# Mutating a minibinder against the head to tail adaptor

Target, the head to tail adaptor: MTETERIRAALRISHTDADEEITQTIAAAKADMEAVGIRQQPEMDPLVMFCVELFCKSAFDFGGDKDWYQKRYRMLRDNMATMQKYQEGGVSGV

Starting minibinder: SEKEYKEAKAELEKKYKELAELPMQEKYGDPEWDRKVDKALDEFAEANQEFLKKRAEYEAELAQ

Structure prediction before any mutation:
């Protein structure tokens, strides 16, 4: 299951019409995490994917609760940025 | 101390795993899942802040 497919399921979308937007939103979440010092991790790192899910649910206003998801995204992101695991990078994707 | 540092680290690892192992949301707008996320995230954040404090204290002890 790709990251886009996993997020589509989490948003409860049963079609692929929004997949380009989902893919771009995943990239935006990862760029935001990188901007605060979170280094690239192996595919499907559990907390990276949790951050991506929260970010996407905020961006798509899932359940009308965009602010709830945004706050939780920022809390998780900021705590991850302090962890040695996330300060140490994997292979750069250039 | 080293003991406090190790205890805080173990607690952080426990809360990390609990957060990482949360089941995927099964239904749209599942308030039980939202409550589980809130609890696990708050506990993870608290454990992480305590770990950072104990790590800094231990590192200061080693520098003496």
């Amino acid at each position: 299951m790709t990251e886009t497919e996993r997020i589509r399921a989490a948003l409860r979308i049963s079609h692929t019409d929004a997949d380009e937007e989902i893919t771009q939103t995943i990239a935006a979440a990862k760029a935001d995490m990188e901007a605060v010092g979170i280094r690239q991790q192996p595919e499907m790192d559990p907390l990276v994917m949790f951050c991506v899910e929260l970010f996407c649910k905020s961006a798509f206003d899932f359940g009308g609760d965009k602010d709830w998801y945004q706050k939780r995204y920022r809390m998780l992101r900021d705590n991850m940025a302090t962890m040695q695991k996330y300060q140490e990078g994997g292979v750069s994707g250039v | 101390s080293e003991k406090e540092y190790k205890e805080a680290k173990a607690e952080l690892e426990k809360k990390y795993k609990e957060l990482a192992e949360l089941p995927m949301q099964e239904k749209y707008g599942d308030p039980e899942w939202d409550r589980k996320v809130d609890k696990a995230l708050d506990e993870f954040a608290e454990a992480n802040q305590e770990f950072l404090k104990k790590r800094a204290e231990y590192e200061a002890e080693l520098a003496q």

The site is largely helical. The binder's first helix meets target P46, L47, F50 and Y86, its loop reaches target R12, and its second helix runs along target W68, R72, M75, L76, N79, T82 and M83.

All structures and binding effects here are computed, not measured. Each candidate mutates the template, the best binder so far.

## Candidate 1: F44L and L52F

Problem: Binder F44, in helix 2, packs against target L47, L76, N79 and M83, and binder L52 against target T82. Where does this candidate stand in predicted binding?

Solution: Far behind the template. F52 still meets T82, but L44 keeps only N79. Losing the ring's hydrophobic contacts is the likely cost, though the mutations are not separated.

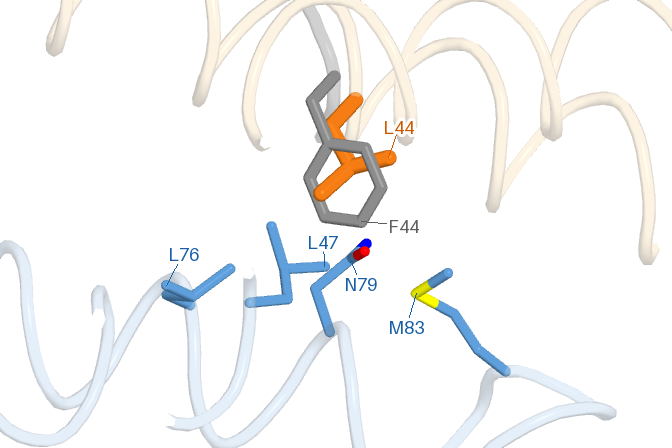
F44L beside target L47, L76, N79 and M83, with the old side chain gray, the new one orange and target residues blue. Dashes in these pictures mark polar contacts in a single prediction; the text goes by what most predictions agree on, which may be fewer bonds.

## Candidate 2: E26M

Problem: Binder loop residue E26 makes a backbone hydrogen bond with target R12. Does methionine weaken or strengthen the predicted grip?

Solution: It strengthens it, and E26M enters the template. M26 has no stable contact, but binder Y16, Y28 and D34 gain target K85, A9 and Y69, respectively. The benefit may be indirect.

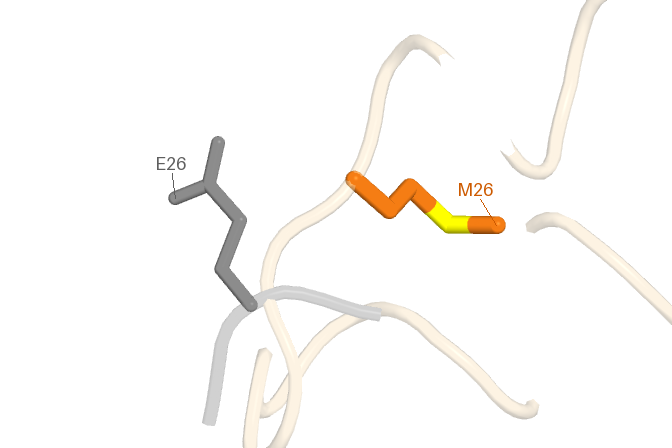
E26M, with the old binder overlaid on the new pose and no target residue near enough to draw.

## Candidate 3: A20V

Problem: Binder A20, in helix 1, rests on target P46. What is the predicted verdict on valine?

Solution: Unfavorable: much weaker binding. V20 adds target L47, while binder F44 loses L47 and binder Y16 loses target K85. In this template, valine may crowd its neighbors.

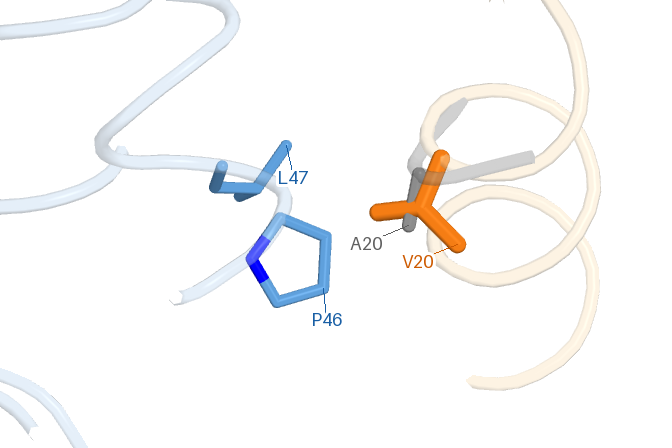
A20V with target P46 and L47.

## Candidate 4: L41Y

Problem: Binder L41, in helix 2, packs against target R72, M75 and L76. How does tyrosine compare in predicted binding?

Solution: It falls far behind. No reliable pose emerges, perhaps because the ring is too bulky.

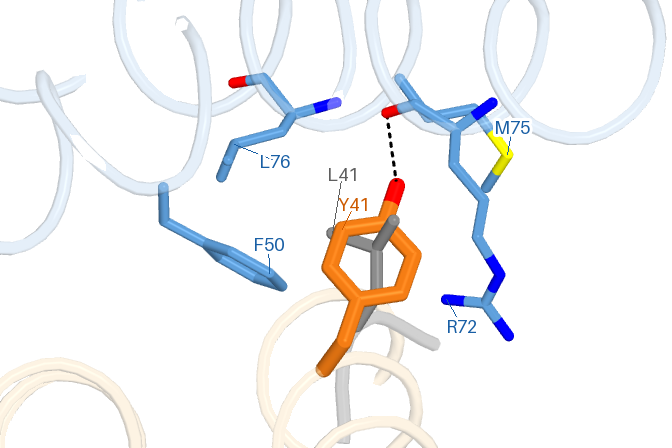
L41Y with target F50, R72, M75 and L76.

## Candidate 5: R55K

Problem: Binder R55, in helix 2, only grazes target T82. Does lysine loosen or tighten the modelled grip?

Solution: Neither, so the template stays. K55 holds no lasting contact, suggesting a peripheral position.

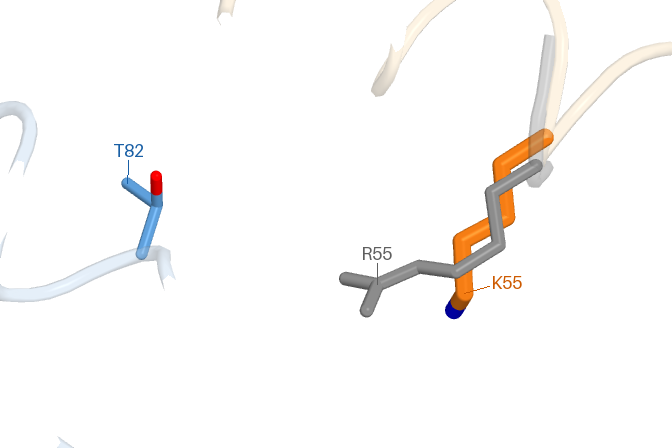
R55K with target T82.

## Candidate 6: L41F

Problem: Phenylalanine replaces binder L41 against target R72, M75 and L76. What is the computed verdict?

Solution: Unfavorable: far weaker binding, with no dependable pose. This ring lacks tyrosine's hydroxyl, so size or shape is the likelier obstacle.

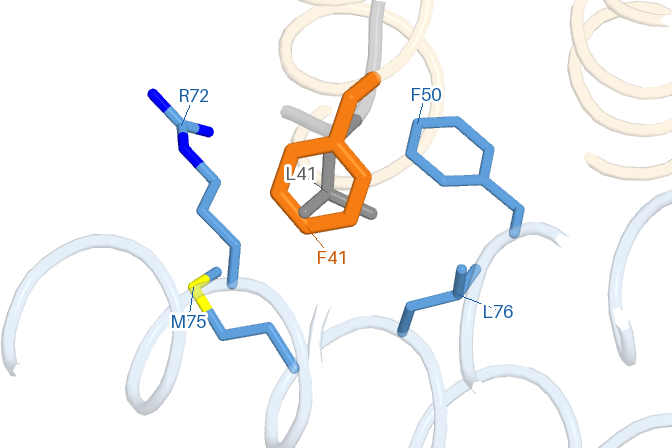
L41F with target F50, R72, M75 and L76.

## Candidate 7: Y16V and A20V

Problem: In helix 1, binder Y16 packs against target L47, M83, K85 and Y86 and hydrogen-bonds to Y86. Binder A20 touches target P46. Where do two valines stand in predicted binding?

Solution: Behind the template. V20 touches P46 and L47, while V16 keeps only L47, probably being too short to span the patch.

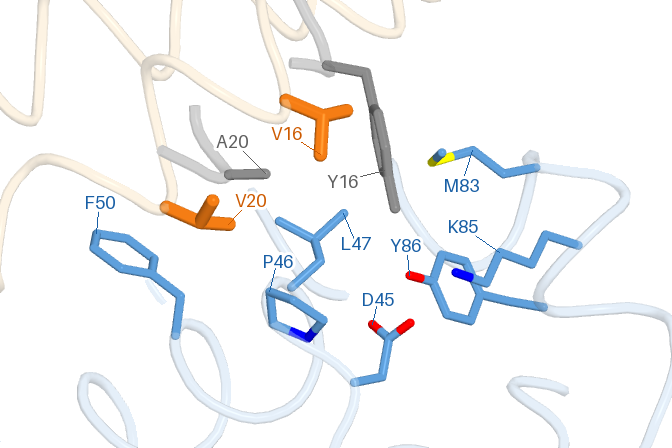
Y16V and A20V with target D45, P46, L47, F50, M83, K85 and Y86.

## Candidate 8: E13Q and G29K

Problem: Binder E13, in helix 1, brushes target V94, and binder G29, in the loop, brushes target R12. Does this pair weaken or strengthen the predicted grip?

Solution: It weakens it. Neither new residue makes a stable contact, and binder Y28 leaves target A9 and A10. The loop may need glycine's flexibility, but either mutation could be responsible.

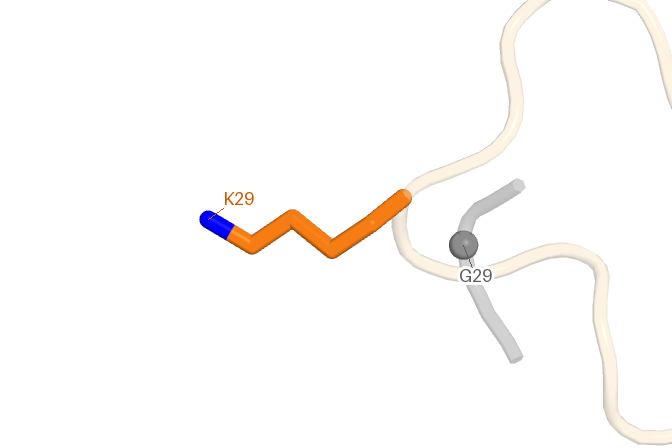
G29K, with the old binder overlaid on the new pose and no target residue within drawing range.

## Candidate 9: D38E and A45L

Problem: In helix 2, binder D38 touches target W68 and forms a salt bridge with target R72. Binder A45 touches target M75. What is the predicted verdict?

Solution: Unfavorable: much weaker binding. E38 keeps W68 but loses the bridge, while L45 adds target N79. A misplaced charge or extra bulk could explain it.

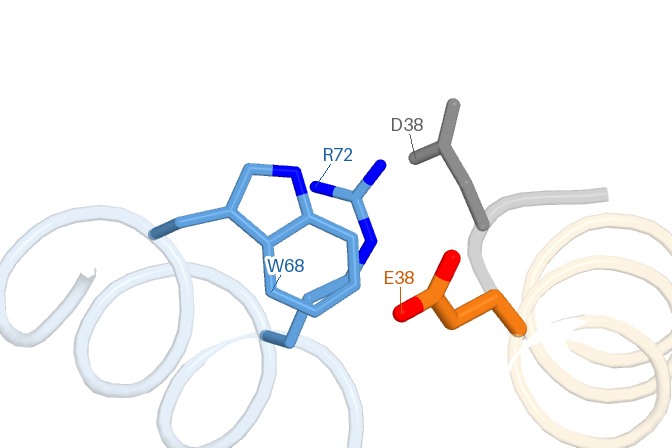
D38E with target W68 and R72.

## Candidate 10: L12H and Y16E

Problem: Binder L12, in helix 1, touches target V94, and binder Y16 spans target L47, M83, K85 and Y86. Where does this pair stand in modelled binding?

Solution: Behind the template. H12 moves to M83. E16 keeps L47 and M83 and forms a salt bridge with K85, which apparently cannot make up for losing Y86.

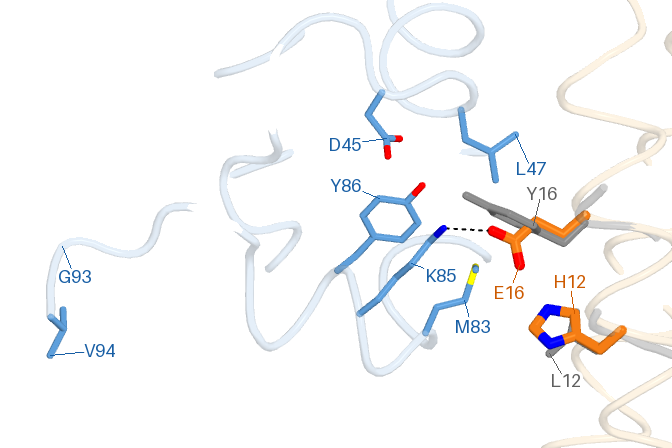
Y16E and L12H with target D45, L47, M83, K85, Y86, G93 and V94.

## Candidate 11: Y16W and L41W

Problem: Binder Y16 covers target L47, M83, K85 and Y86, and binder L41 meets target R72, M75 and L76. Do tryptophans weaken or strengthen the predicted grip?

Solution: They weaken it greatly, leaving no reliable pose. W41 is suspect given the earlier rings there, so W16 cannot be judged.

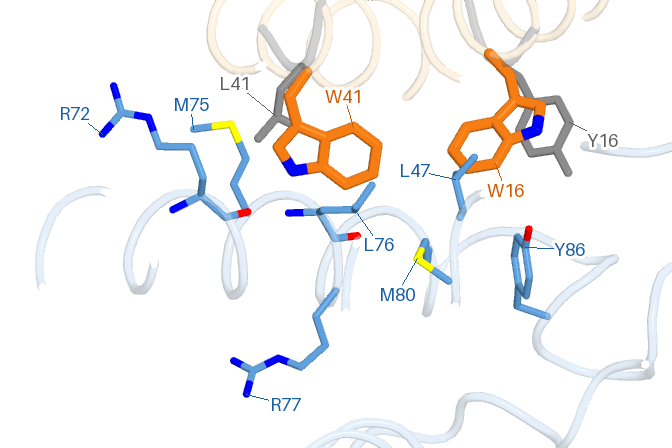
Y16W and L41W overlaid on the earlier design's pose, with target L47, R72, M75, L76, R77, M80 and Y86.

## Candidate 12: D38M

Problem: Binder D38 touches target W68 and pairs with the charge of target R72. What is the computed verdict on methionine?

Solution: Unfavorable: weaker binding. M38 packs against target L54, W68 and R72, but the salt bridge goes, and binder D34 loses target W68 and Y69. Added packing seems a poor trade for these interactions.

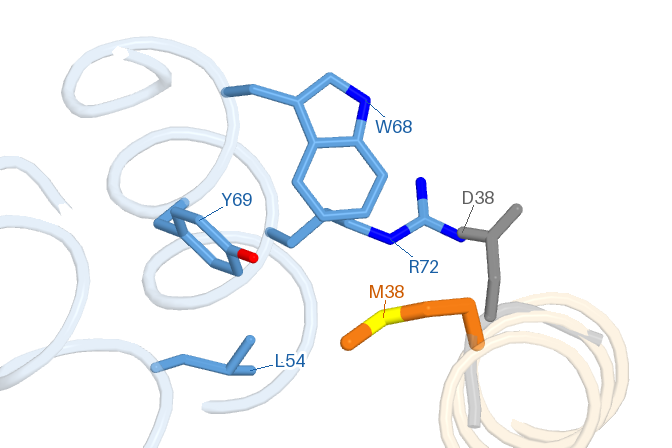
D38M, with the old binder overlaid on the new pose, near target L54, W68, Y69 and R72.

## Candidate 13: Y16E

Problem: Glutamate alone replaces binder Y16 against target L47, M83, K85 and Y86. Where does it stand in predicted binding?

Solution: Far behind the template. E16 touches L47 and bridges to K85 but loses M83 and Y86. The milder loss in candidate 10 suggests that H12 partly compensates, perhaps by covering M83.

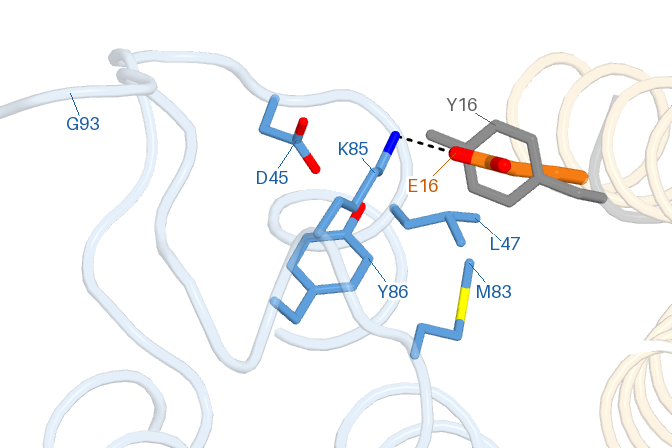
Y16E with target D45, L47, M83, K85, Y86 and G93.

## Candidate 14: A20V and P23L

Problem: In helix 1, binder A20 touches target P46, and binder P23 touches target F50. Does this pair loosen or tighten the modelled grip?

Solution: It tightens it greatly, and both mutations join the template. V20 meets P46 without L47, and L23 meets F50. Binder M24 gains P46, and binder M26 reaches target M1 and R6. Since A20V alone does badly, replacing the rigid proline seems decisive, perhaps by reseating the helix end. P23L is not tested alone.

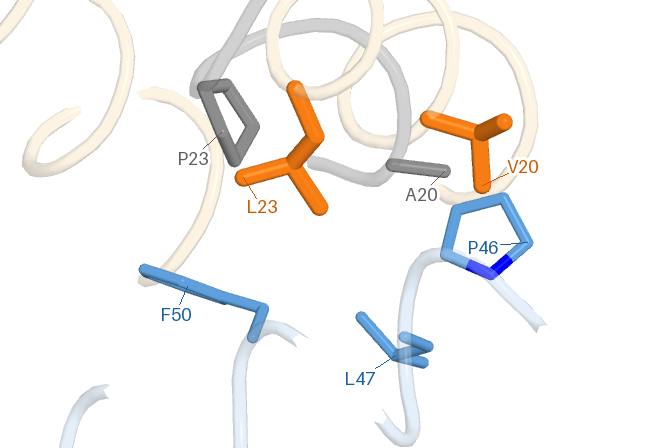
P23L and A20V with target P46, L47 and F50.

## Candidate 15: L41V

Problem: Binder L41 now packs against target F50, R72, M75 and L76. What is the predicted verdict on valine?

Solution: Indifferent: no real change, and leucine stays. V41 keeps only F50, while binder L23 gains target L47. This position seems to tolerate a smaller side chain better than a larger one.

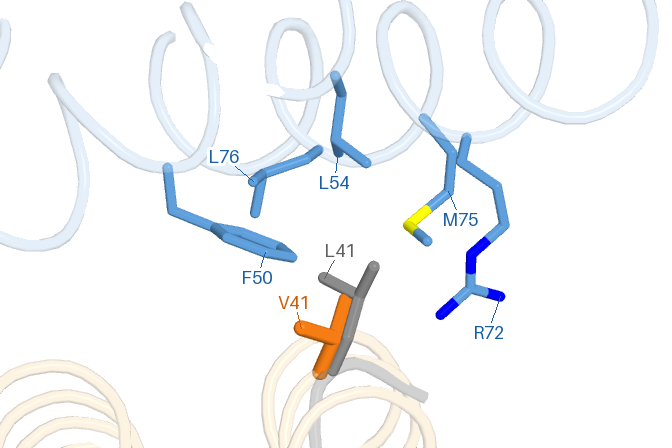
L41V with target F50, L54, R72, M75 and L76.

## Candidate 16: M24Q

Problem: Binder M24, in helix 1, lies against target P46. Where does glutamine stand in computed binding?

Solution: Level with the template, which is retained. Q24 also meets P46, so a polar side chain of similar length apparently suffices.

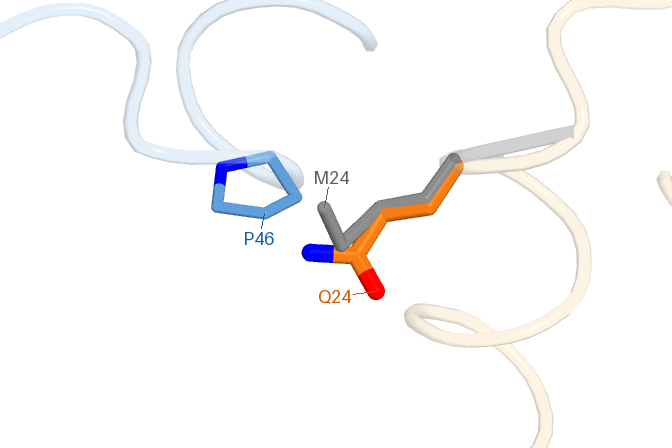
M24Q with target P46.

## Candidate 17: F44I

Problem: Binder F44 now packs against target L47, L76 and M83. Does isoleucine weaken or strengthen the predicted grip?

Solution: It weakens it sharply. The pose shifts, I44 touches only target M75, and binder Y16 trades target K85 and Y86 for L76 and N79. The phenyl ring probably holds the binder in register.

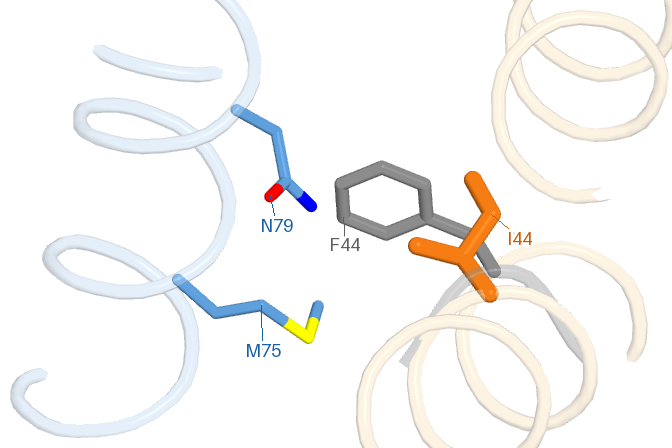
F44I, with the old binder overlaid on the new pose, near target M75 and N79.

## Candidate 18: D42E

Problem: Binder D42, in helix 2, forms a salt bridge with target R72. What is the modelled verdict on glutamate?

Solution: Indifferent: no real change, and the template stands. E42 keeps the bridge and packs against R72, suggesting that either acid serves.

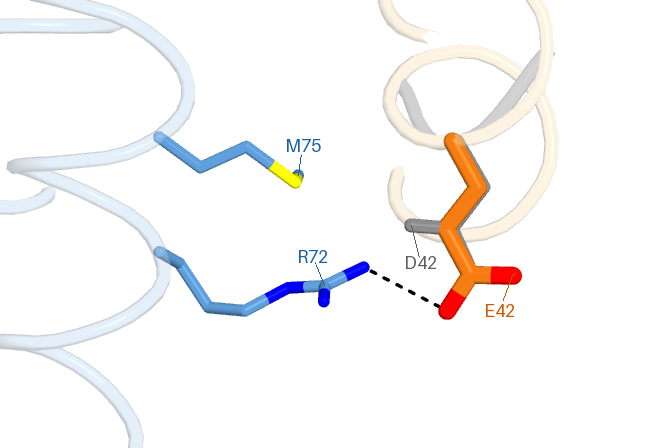
D42E with target R72 and M75.

## What this target wants

The best design is candidate 14, carrying A20V, P23L and E26M, with far stronger predicted binding than the start.

Final sequence: SEKEYKEAKAELEKKYKELVELLMQMKYGDPEWDRKVDKALDEFAEANQEFLKKRAEYEAELAQ

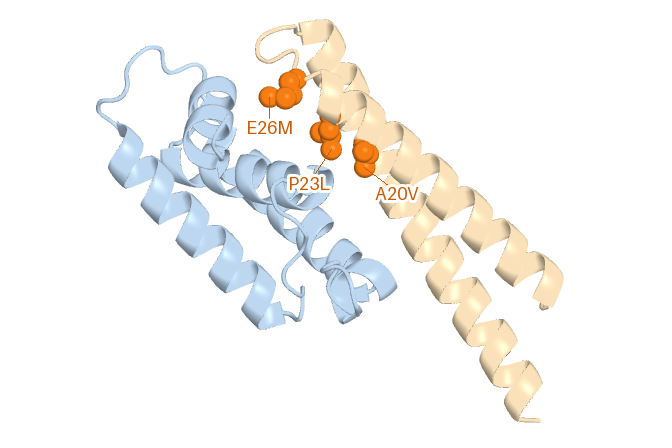
The final complex, with the target pale blue, the binder pale orange and side chains that differ from the start as orange spheres.

The predictions favor two aromatic anchors on the binder: F44 against target L47, L76 and M83, and Y16 reaching target Y86. They also favor binder V20 together with L23 over target P46 and F50, methionine at 26, and leucine or valine at 41.

Near target R72, the models prefer aspartate at binder position 38, as tested in the earlier template, and accept either acid at 42. Binder N48 and Q49 hydrogen-bond to target N79 but are never varied. The predictions argue against rings at 41, smaller aliphatic residues at 44, glutamate or valine at 16, and V20 while P23 remains.